Mutational analysis of a minibinder against a methyltransferase DNA-binding domain

The target was the methylated-DNA-[protein]-cysteine S-methyltransferase DNA binding domain-containing protein from Actinomycetes.

Target sequence: MPEYAERVLGVAELIPSGRVMTYGDVAEWLAGEEPPSGEDPPGTGGRRTVGGPRQVGRVMALYGGAVPWWRVVRADGQFLPGSELRAMAHYREEGTPLREAARSAEGHVPRLDMRRARWDGSDPGAGG

Starting binder sequence: PEYTEEEADDLMSDIYFALPNIQGGEDIKEKIERLDEIFDTIEDDEEDLDELYEALKRIIEALQ

All structures and binding outcomes reported here were predicted from modelled complexes, not measured.

1. The first trial combined Asp9→Ser, Pro20→Phe and Asn21→His in the binder's first helix. Asp9 had rested on the target's Pro53 and Pro20 on its Ala61, while Asn21 had hydrogen-bonded to its Ser83 and Pro81 backbone. The mutations were predicted to weaken binding greatly relative to the starting design. No reliable complex emerged, and the loss could not be assigned to any one mutation.

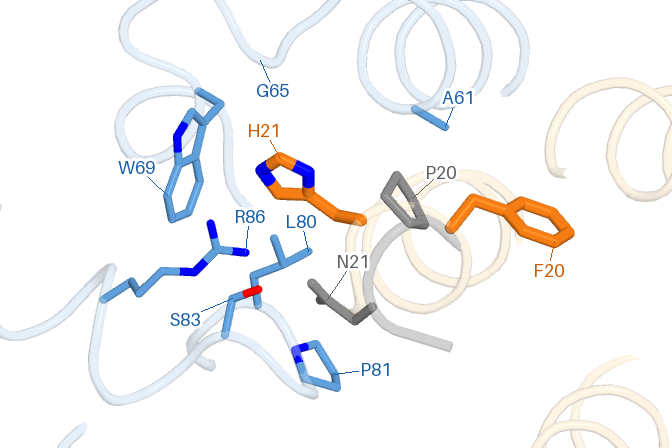
Asn21→His and Pro20→Phe near the target's Ala61, Pro81 and Ser83, with old side chains in gray, new ones in orange and target residues in blue. Only one of the repeated predictions is pictured each time, with dashes for its possible hydrogen bonds; the text goes by what most predictions agree on, which may be fewer bonds.

2. Phe17→Ala was paired with Asn21→His. The binder's Phe17 had lain against the target's Tyr23, Met60, Trp69 and Leu80. The variant was predicted to bind far less strongly than the current lead, still the starting design. Its placement was uncertain; alanine would probably leave this hydrophobic pocket largely empty.

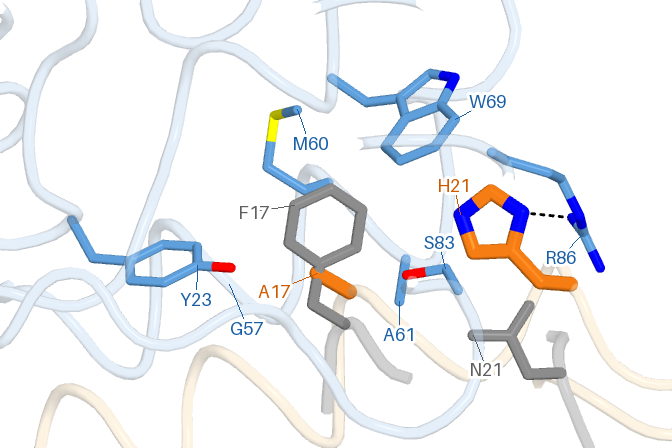
Phe17→Ala and Asn21→His beside the target's Tyr23, Met60, Trp69 and Ser83.

3. Asp14→Asn and Asp36→Phe replaced binder carboxylates that had formed salt bridges with the target's Arg74 and Arg58, respectively. Asp14 had also hydrogen-bonded to the target's Tyr23. Predicted affinity fell sharply, and no binding mode was resolved. Neither replacement is charged, so lost pairing with the arginines was a plausible cause.

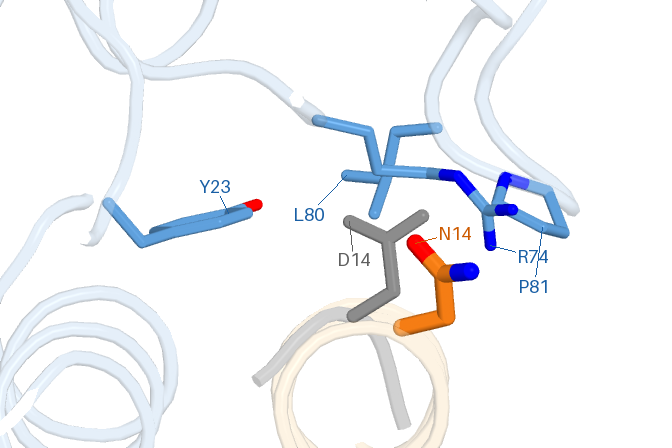
Asp14→Asn beside the target's Tyr23 and Arg74.

4. Met12→Ile, Tyr16→Ile and Glu43→Leu altered binder residues around the target's Arg54. Met12 and Tyr16 had lain against it, Tyr16 also reaching the target's Gly57 and Arg58, and Glu43 had paired with its charge. The set greatly weakened predicted binding and left no dependable pose. Branched aliphatic side chains probably suited this basic patch poorly.

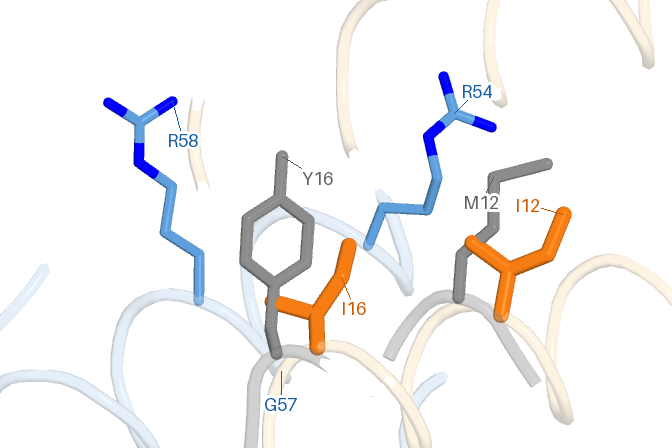
Tyr16→Ile and Met12→Ile beside the target's Arg54, Gly57 and Arg58.

5. Asp9→Leu changed the binder's contact with the target's Pro53, and Ile32→Glu changed a second-helix residue lying against the target's Arg58 and Leu62. The variant was predicted to bind much less strongly than the current lead and could not be placed reliably. A carboxylate beside the target's leucine may have cost more than proximity to arginine could repay.

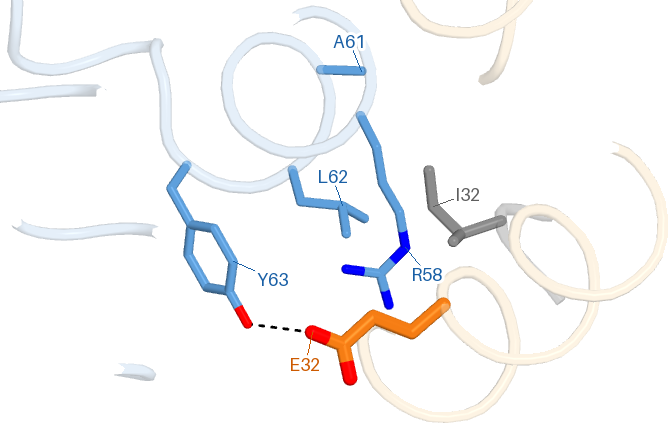
Ile32→Glu near the target's Arg58, Ala61 and Leu62.

6. Leu11→Trp was combined with Gln64→Asn. The binder's Leu11 had touched the target's Arg74, whereas its terminal Gln64 had no stable partner. Computed affinity decreased, and the arrangement of the complex was uncertain. Bulk beside the arginine was the likelier cause, although it was not tested alone.

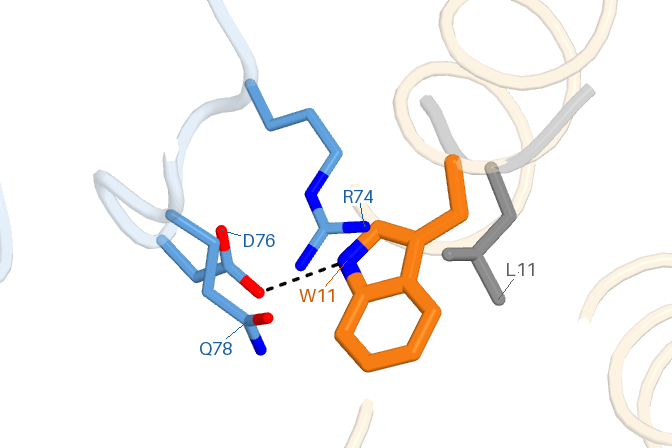
Leu11→Trp near the target's Arg74, Asp76 and Gln78.

7. Ser13→Val, Asp14→Phe and Ile32→Asp were introduced together. The binder's Ser13 had touched the target's Tyr23 and hydrogen-bonded to the backbone of its Pro53 and Arg54; Asp14 and Ile32 had engaged its Arg74 and Leu62. Predicted binding was severely weakened, with no credible docking. Lost polar bonds and a charge at a hydrophobic contact could each have contributed.

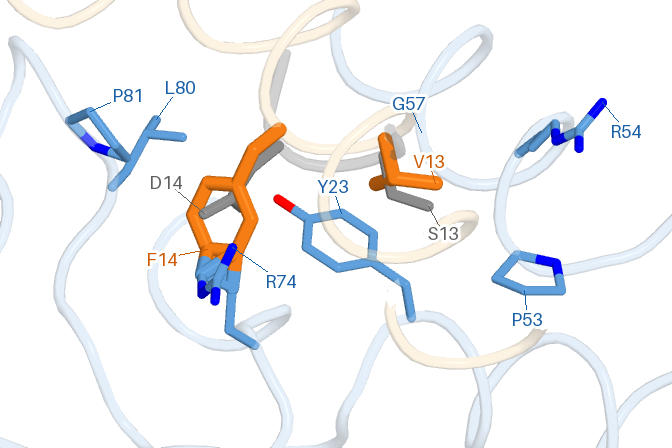
Asp14→Phe and Ser13→Val among the target's Tyr23, Pro53, Arg54 and Arg74.

8. Ser13→Leu accompanied Asp14→Phe, changing both of these polar binder contacts with the target's Tyr23 while retaining Ile32. The variant was predicted to bind far less strongly than the current lead and had no well-defined pose. Leucine may have crowded the target's backbone, and phenylalanine could not supply the salt bridge to its Arg74.

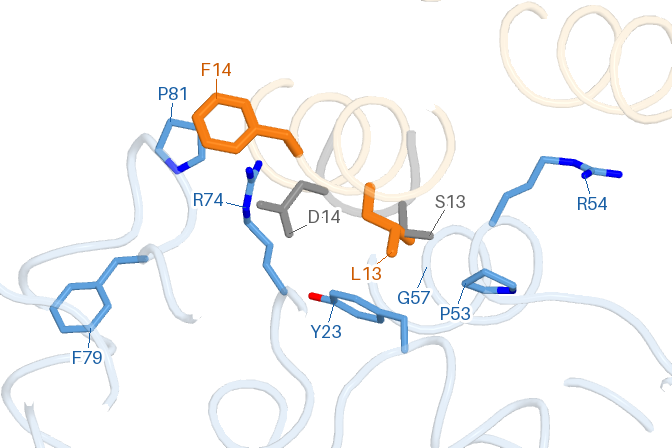
Ser13→Leu and Asp14→Phe near the target's Tyr23, Pro53 and Arg74.

9. Phe17→Leu and Glu43→Ser altered the binder's contact with the hydrophobic pocket and its salt bridge to the target's Arg54. Predicted affinity dropped steeply, and the model settled on no trustworthy complex. Leucine may have filled the pocket less well than a flat ring, but the lost charge was an equally possible cause.

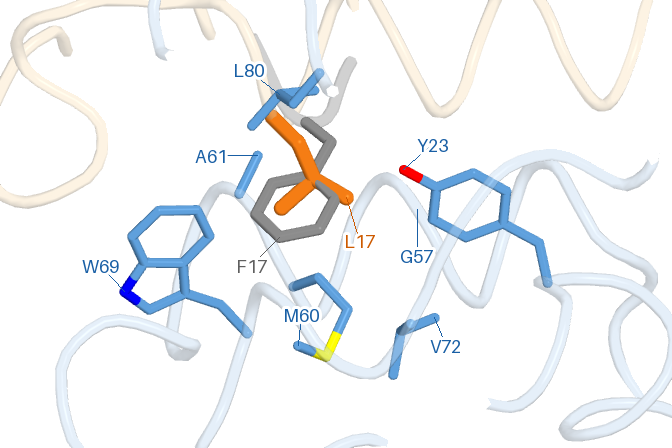
Phe17→Leu among the target's Tyr23, Met60, Trp69 and Leu80.

10. Phe17→Trp enlarged the binder's ring in the same pocket, and Asp36→Ser removed the partner of the target's Arg58. The pair was predicted to weaken binding greatly. With no reliable geometry to inspect, an oversized indole and a missing salt bridge both remained possible explanations.

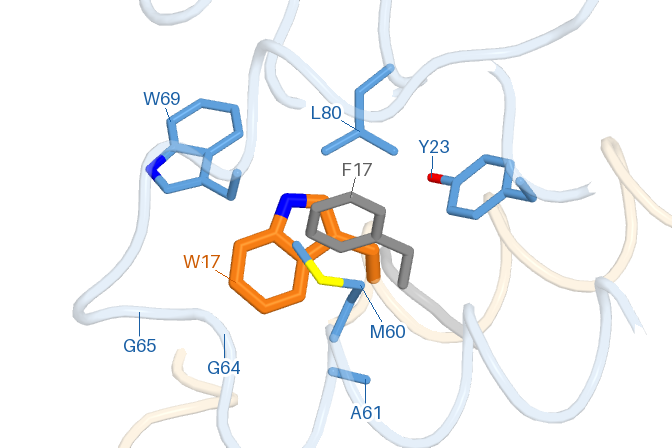
Phe17→Trp among the target's Tyr23, Met60, Trp69 and Leu80.

11. Phe17→Tyr added a hydroxyl to the binder's pocket residue, while Ala18→Met lengthened a side chain that had only grazed the target's Leu80 and Pro81. The variant was predicted to bind much less strongly than the current lead, and its orientation was unresolved. Burial of the hydroxyl or crowding by methionine may have been responsible.

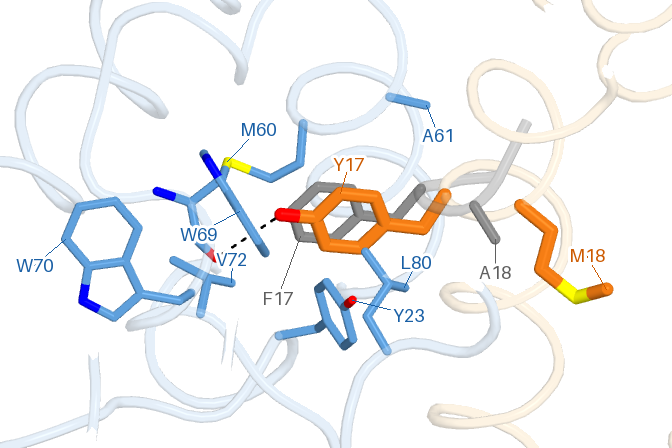
Phe17→Tyr and Ala18→Met near the target's Tyr23, Trp69, Val72 and Leu80.

12. Asp9→Ser, Ile28→Thr and Ile60→Met changed one residue in each binder helix, previously touching the target's Pro53, Leu62 and Pro81, respectively. Predicted affinity increased, and the variant became the current lead. Ser9 and the binder's new Met60 kept those partners, while Thr28 only brushed the target's Ala61 and Leu62. The binder's Asp36 gained packing against the target's Arg58, but Asn21 lost its contacts with the target's Pro81 and Gly82. These shifts did not clearly explain the gain.

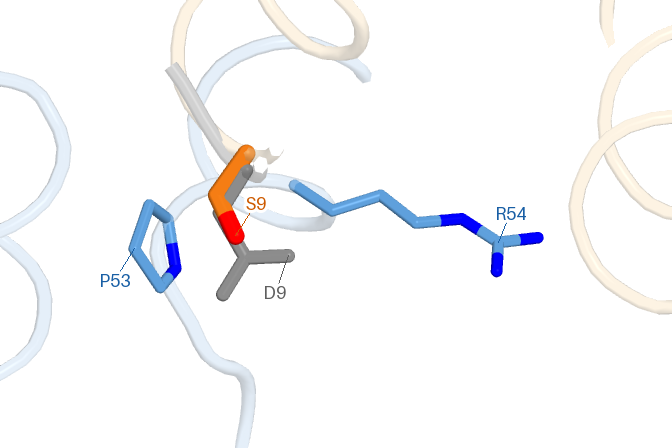
Asp9→Ser beside the target's Pro53 and Arg54.

13. Asn21→His and Ile22→Leu were made in the new lead, where the binder's Asn21 had hydrogen-bonded to the target's Ser83 and Ile22 had made no lasting contact. They greatly strengthened predicted binding and were carried forward. His21 kept the hydrogen bond and lay against the target's Trp69, Leu80, Gly82 and Ser83, while Leu22 reached its Pro81 and Gly82. Together they probably extended the packed surface beyond the pocket. The earlier losses involving His21 may therefore have reflected the accompanying mutations or the different background.

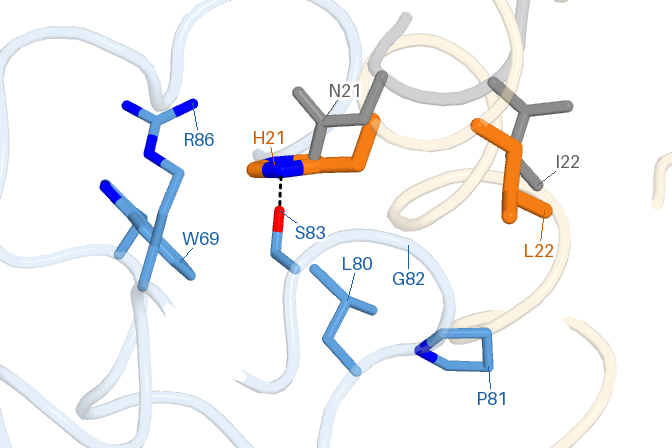
Asn21→His and Ile22→Leu near the target's Trp69, Leu80, Pro81, Gly82 and Ser83.

14. Ser9→Gln was paired with Tyr16→Glu. The binder's Ser9 had lightly touched the target's Pro53 and Arg54; Tyr16 had hydrogen-bonded to that arginine and covered the target's Gly57 and Arg58. The variant was predicted to bind far less strongly than the current lead. Gln9 met the target's Pro53, but Glu16 retained only Arg58. Although the binder's Asp36 gained a salt bridge to the target's Arg54, added charge apparently could not replace the ring's broad contact.

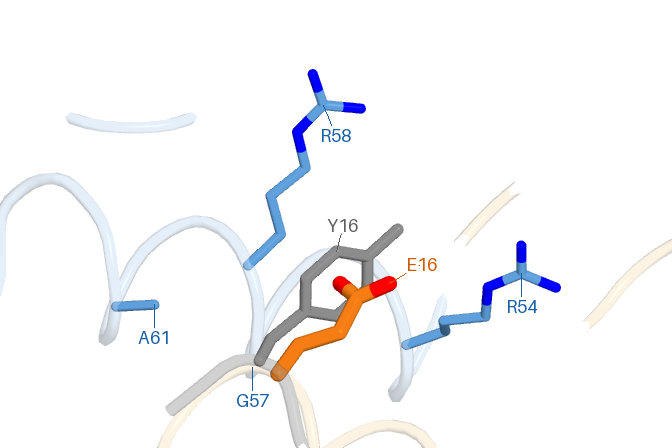
Tyr16→Glu beside the target's Arg54, Gly57 and Arg58.

15. Ser9→Asn and Leu22→Ala changed binder residues adjoining the target's Pro53 and its Pro81–Gly82 loop, respectively. Computed affinity decreased greatly. Asn9 rested on Pro53, but Ala22 no longer reached the target, and the binder's Ala18 lost contact with the target's Leu80 and Pro81. Looser packing on this loop was a likely cause, although Asn9 may have contributed.

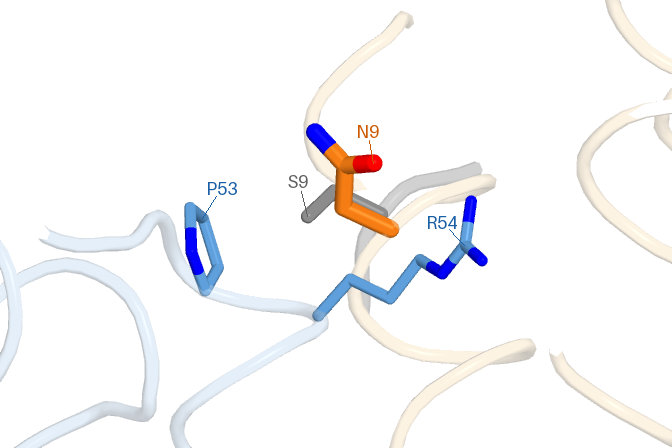
Ser9→Asn beside the target's Pro53 and Arg54.

16. Asp10→Glu, Asp14→Glu and Pro20→Phe enlarged three binder side chains. Both aspartates had contacted the target's Tyr23 and Arg74, Asp10 also hydrogen-bonding to its Ala75 backbone, and Pro20 had touched its Ala61. Predicted binding weakened greatly, and no convincing complex was obtained. Charge was conserved, so the difficulty was probably one of shape.

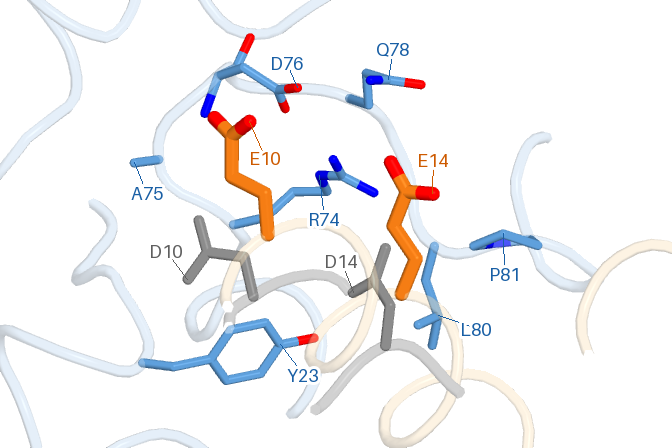
Asp14→Glu and Asp10→Glu, laid onto the earlier design's pose, near the target's Tyr23, Arg74 and Ala75.

17. Asp10→Glu was next combined with Ser13→Gly. The binder's Asp10 had the contacts just described, and Ser13 had touched the target's Tyr23 and bonded to its Pro53 backbone. The variant was predicted to bind more strongly and replaced the current lead. Glu10 lay against the target's Tyr23 and Pro53 and hydrogen-bonded to its Gly24 backbone, while Gly13 made only slight contacts. The binder's Ser9 gained a backbone hydrogen bond with the target's Arg54. Removing the side chain may have made room for glutamate and a closer approach of the helix, outweighing some lost packing and the new proximity of the binder's Glu6 to the target's like-charged Glu28.

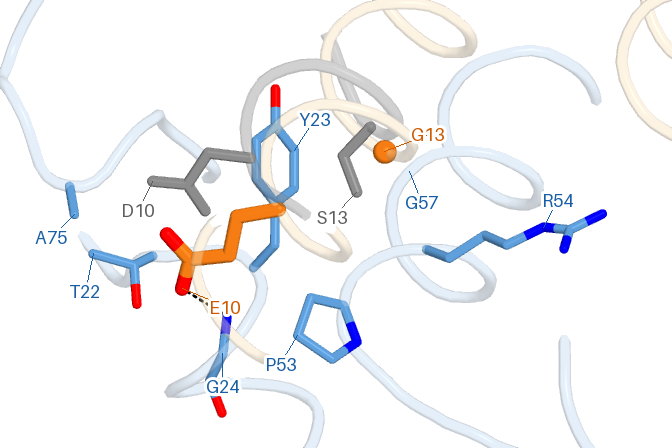
Asp10→Glu and Ser13→Gly near the target's Tyr23, Gly24, Pro53 and Arg54.

18. Asp14→Glu, Phe17→Ala and Pro20→Phe altered the binder's contacts with the target's Arg74, hydrophobic pocket and Ala61, respectively. Predicted affinity decreased relative to the current lead. Glu14 kept the salt bridge but not the hydrogen bond to the target's Tyr23, and Phe20 touched the target's Ala61 and Gly65. Ala17 lost the target's Met60, Trp69 and Val72, and His21 lost its bond to the target's Ser83. The underfilled pocket was the most plausible cause.

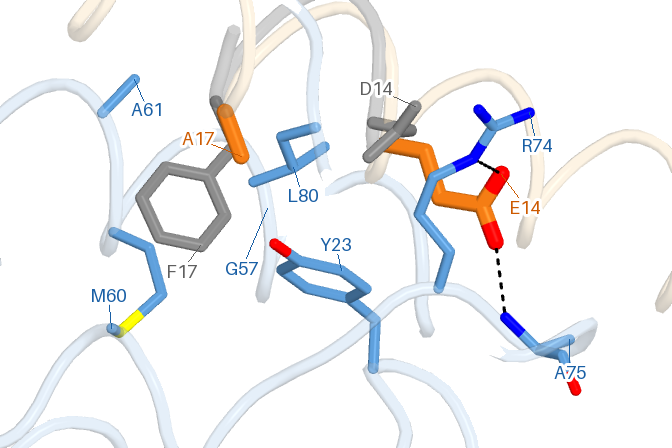
Phe17→Ala and Asp14→Glu near the target's Tyr23, Met60, Arg74 and Leu80.

19. Asp14→Glu was tested with Glu30→Arg and Ile32→Val. The binder's Asp14 had bonded to the target's Tyr23 and Arg74, Glu30 had no regular partner, and Ile32 had touched the target's Arg58, Ala61 and Leu62. Predicted binding was essentially unchanged, and the current lead was retained. Glu14 again kept the salt bridge without the tyrosine hydrogen bond, Val32 lost the alanine contact, and Arg30 remained unengaged. Preserving charge at position 14 and hydrophobicity at 32 apparently sufficed.

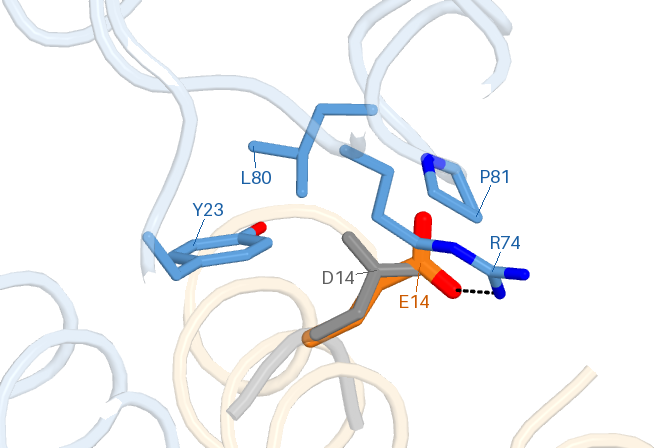
Asp14→Glu beside the target's Tyr23, Arg74 and Pro81.

The best design was that of trial 17, which carried Asp9→Ser, Asp10→Glu, Ser13→Gly, Asn21→His, Ile22→Leu, Ile28→Thr and Ile60→Met. It had a confidently modelled interface and was predicted to bind far more strongly than the starting design.

Final binder sequence: PEYTEEEASELMGDIYFALPHLQGGEDTKEKIERLDEIFDTIEDDEEDLDELYEALKRIMEALQ

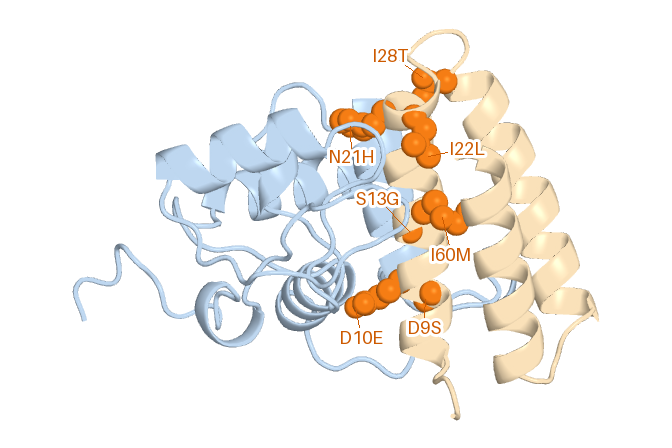
The final complex, with the target in pale blue, the binder in pale orange and side chains that differ from the start as orange spheres.

Because every trial combined mutations, preferences at individual positions remained inferences. The predictions favored an interface carried mainly by the binder's first helix, with Phe17 in the pocket formed by the target's Tyr23, Met60, Trp69, Val72 and Leu80. His21 and Leu22 extended this packing along the target's Leu80–Ser83 loop. Near the target's Tyr23 and Pro53, the favored combination was a small Ser9, Glu10 and Gly13.

The target's arginines were best matched by both charge and packing. Its Arg74 took a carboxylate at binder position 14, either aspartate or glutamate. Its Arg54 and Arg58 were met by the binder's aromatic Tyr16 and acidic Asp36, Asp40 and Glu43, with isoleucine or valine at position 32 covering the target's neighboring Leu62.

The predictions disfavored variants that replaced Phe17 or Tyr16, shortened Leu22, or removed the charge at binder positions 14, 36 or 43. They also argued against an acid at position 32 and bulkier side chains at positions 11, 13 and 20.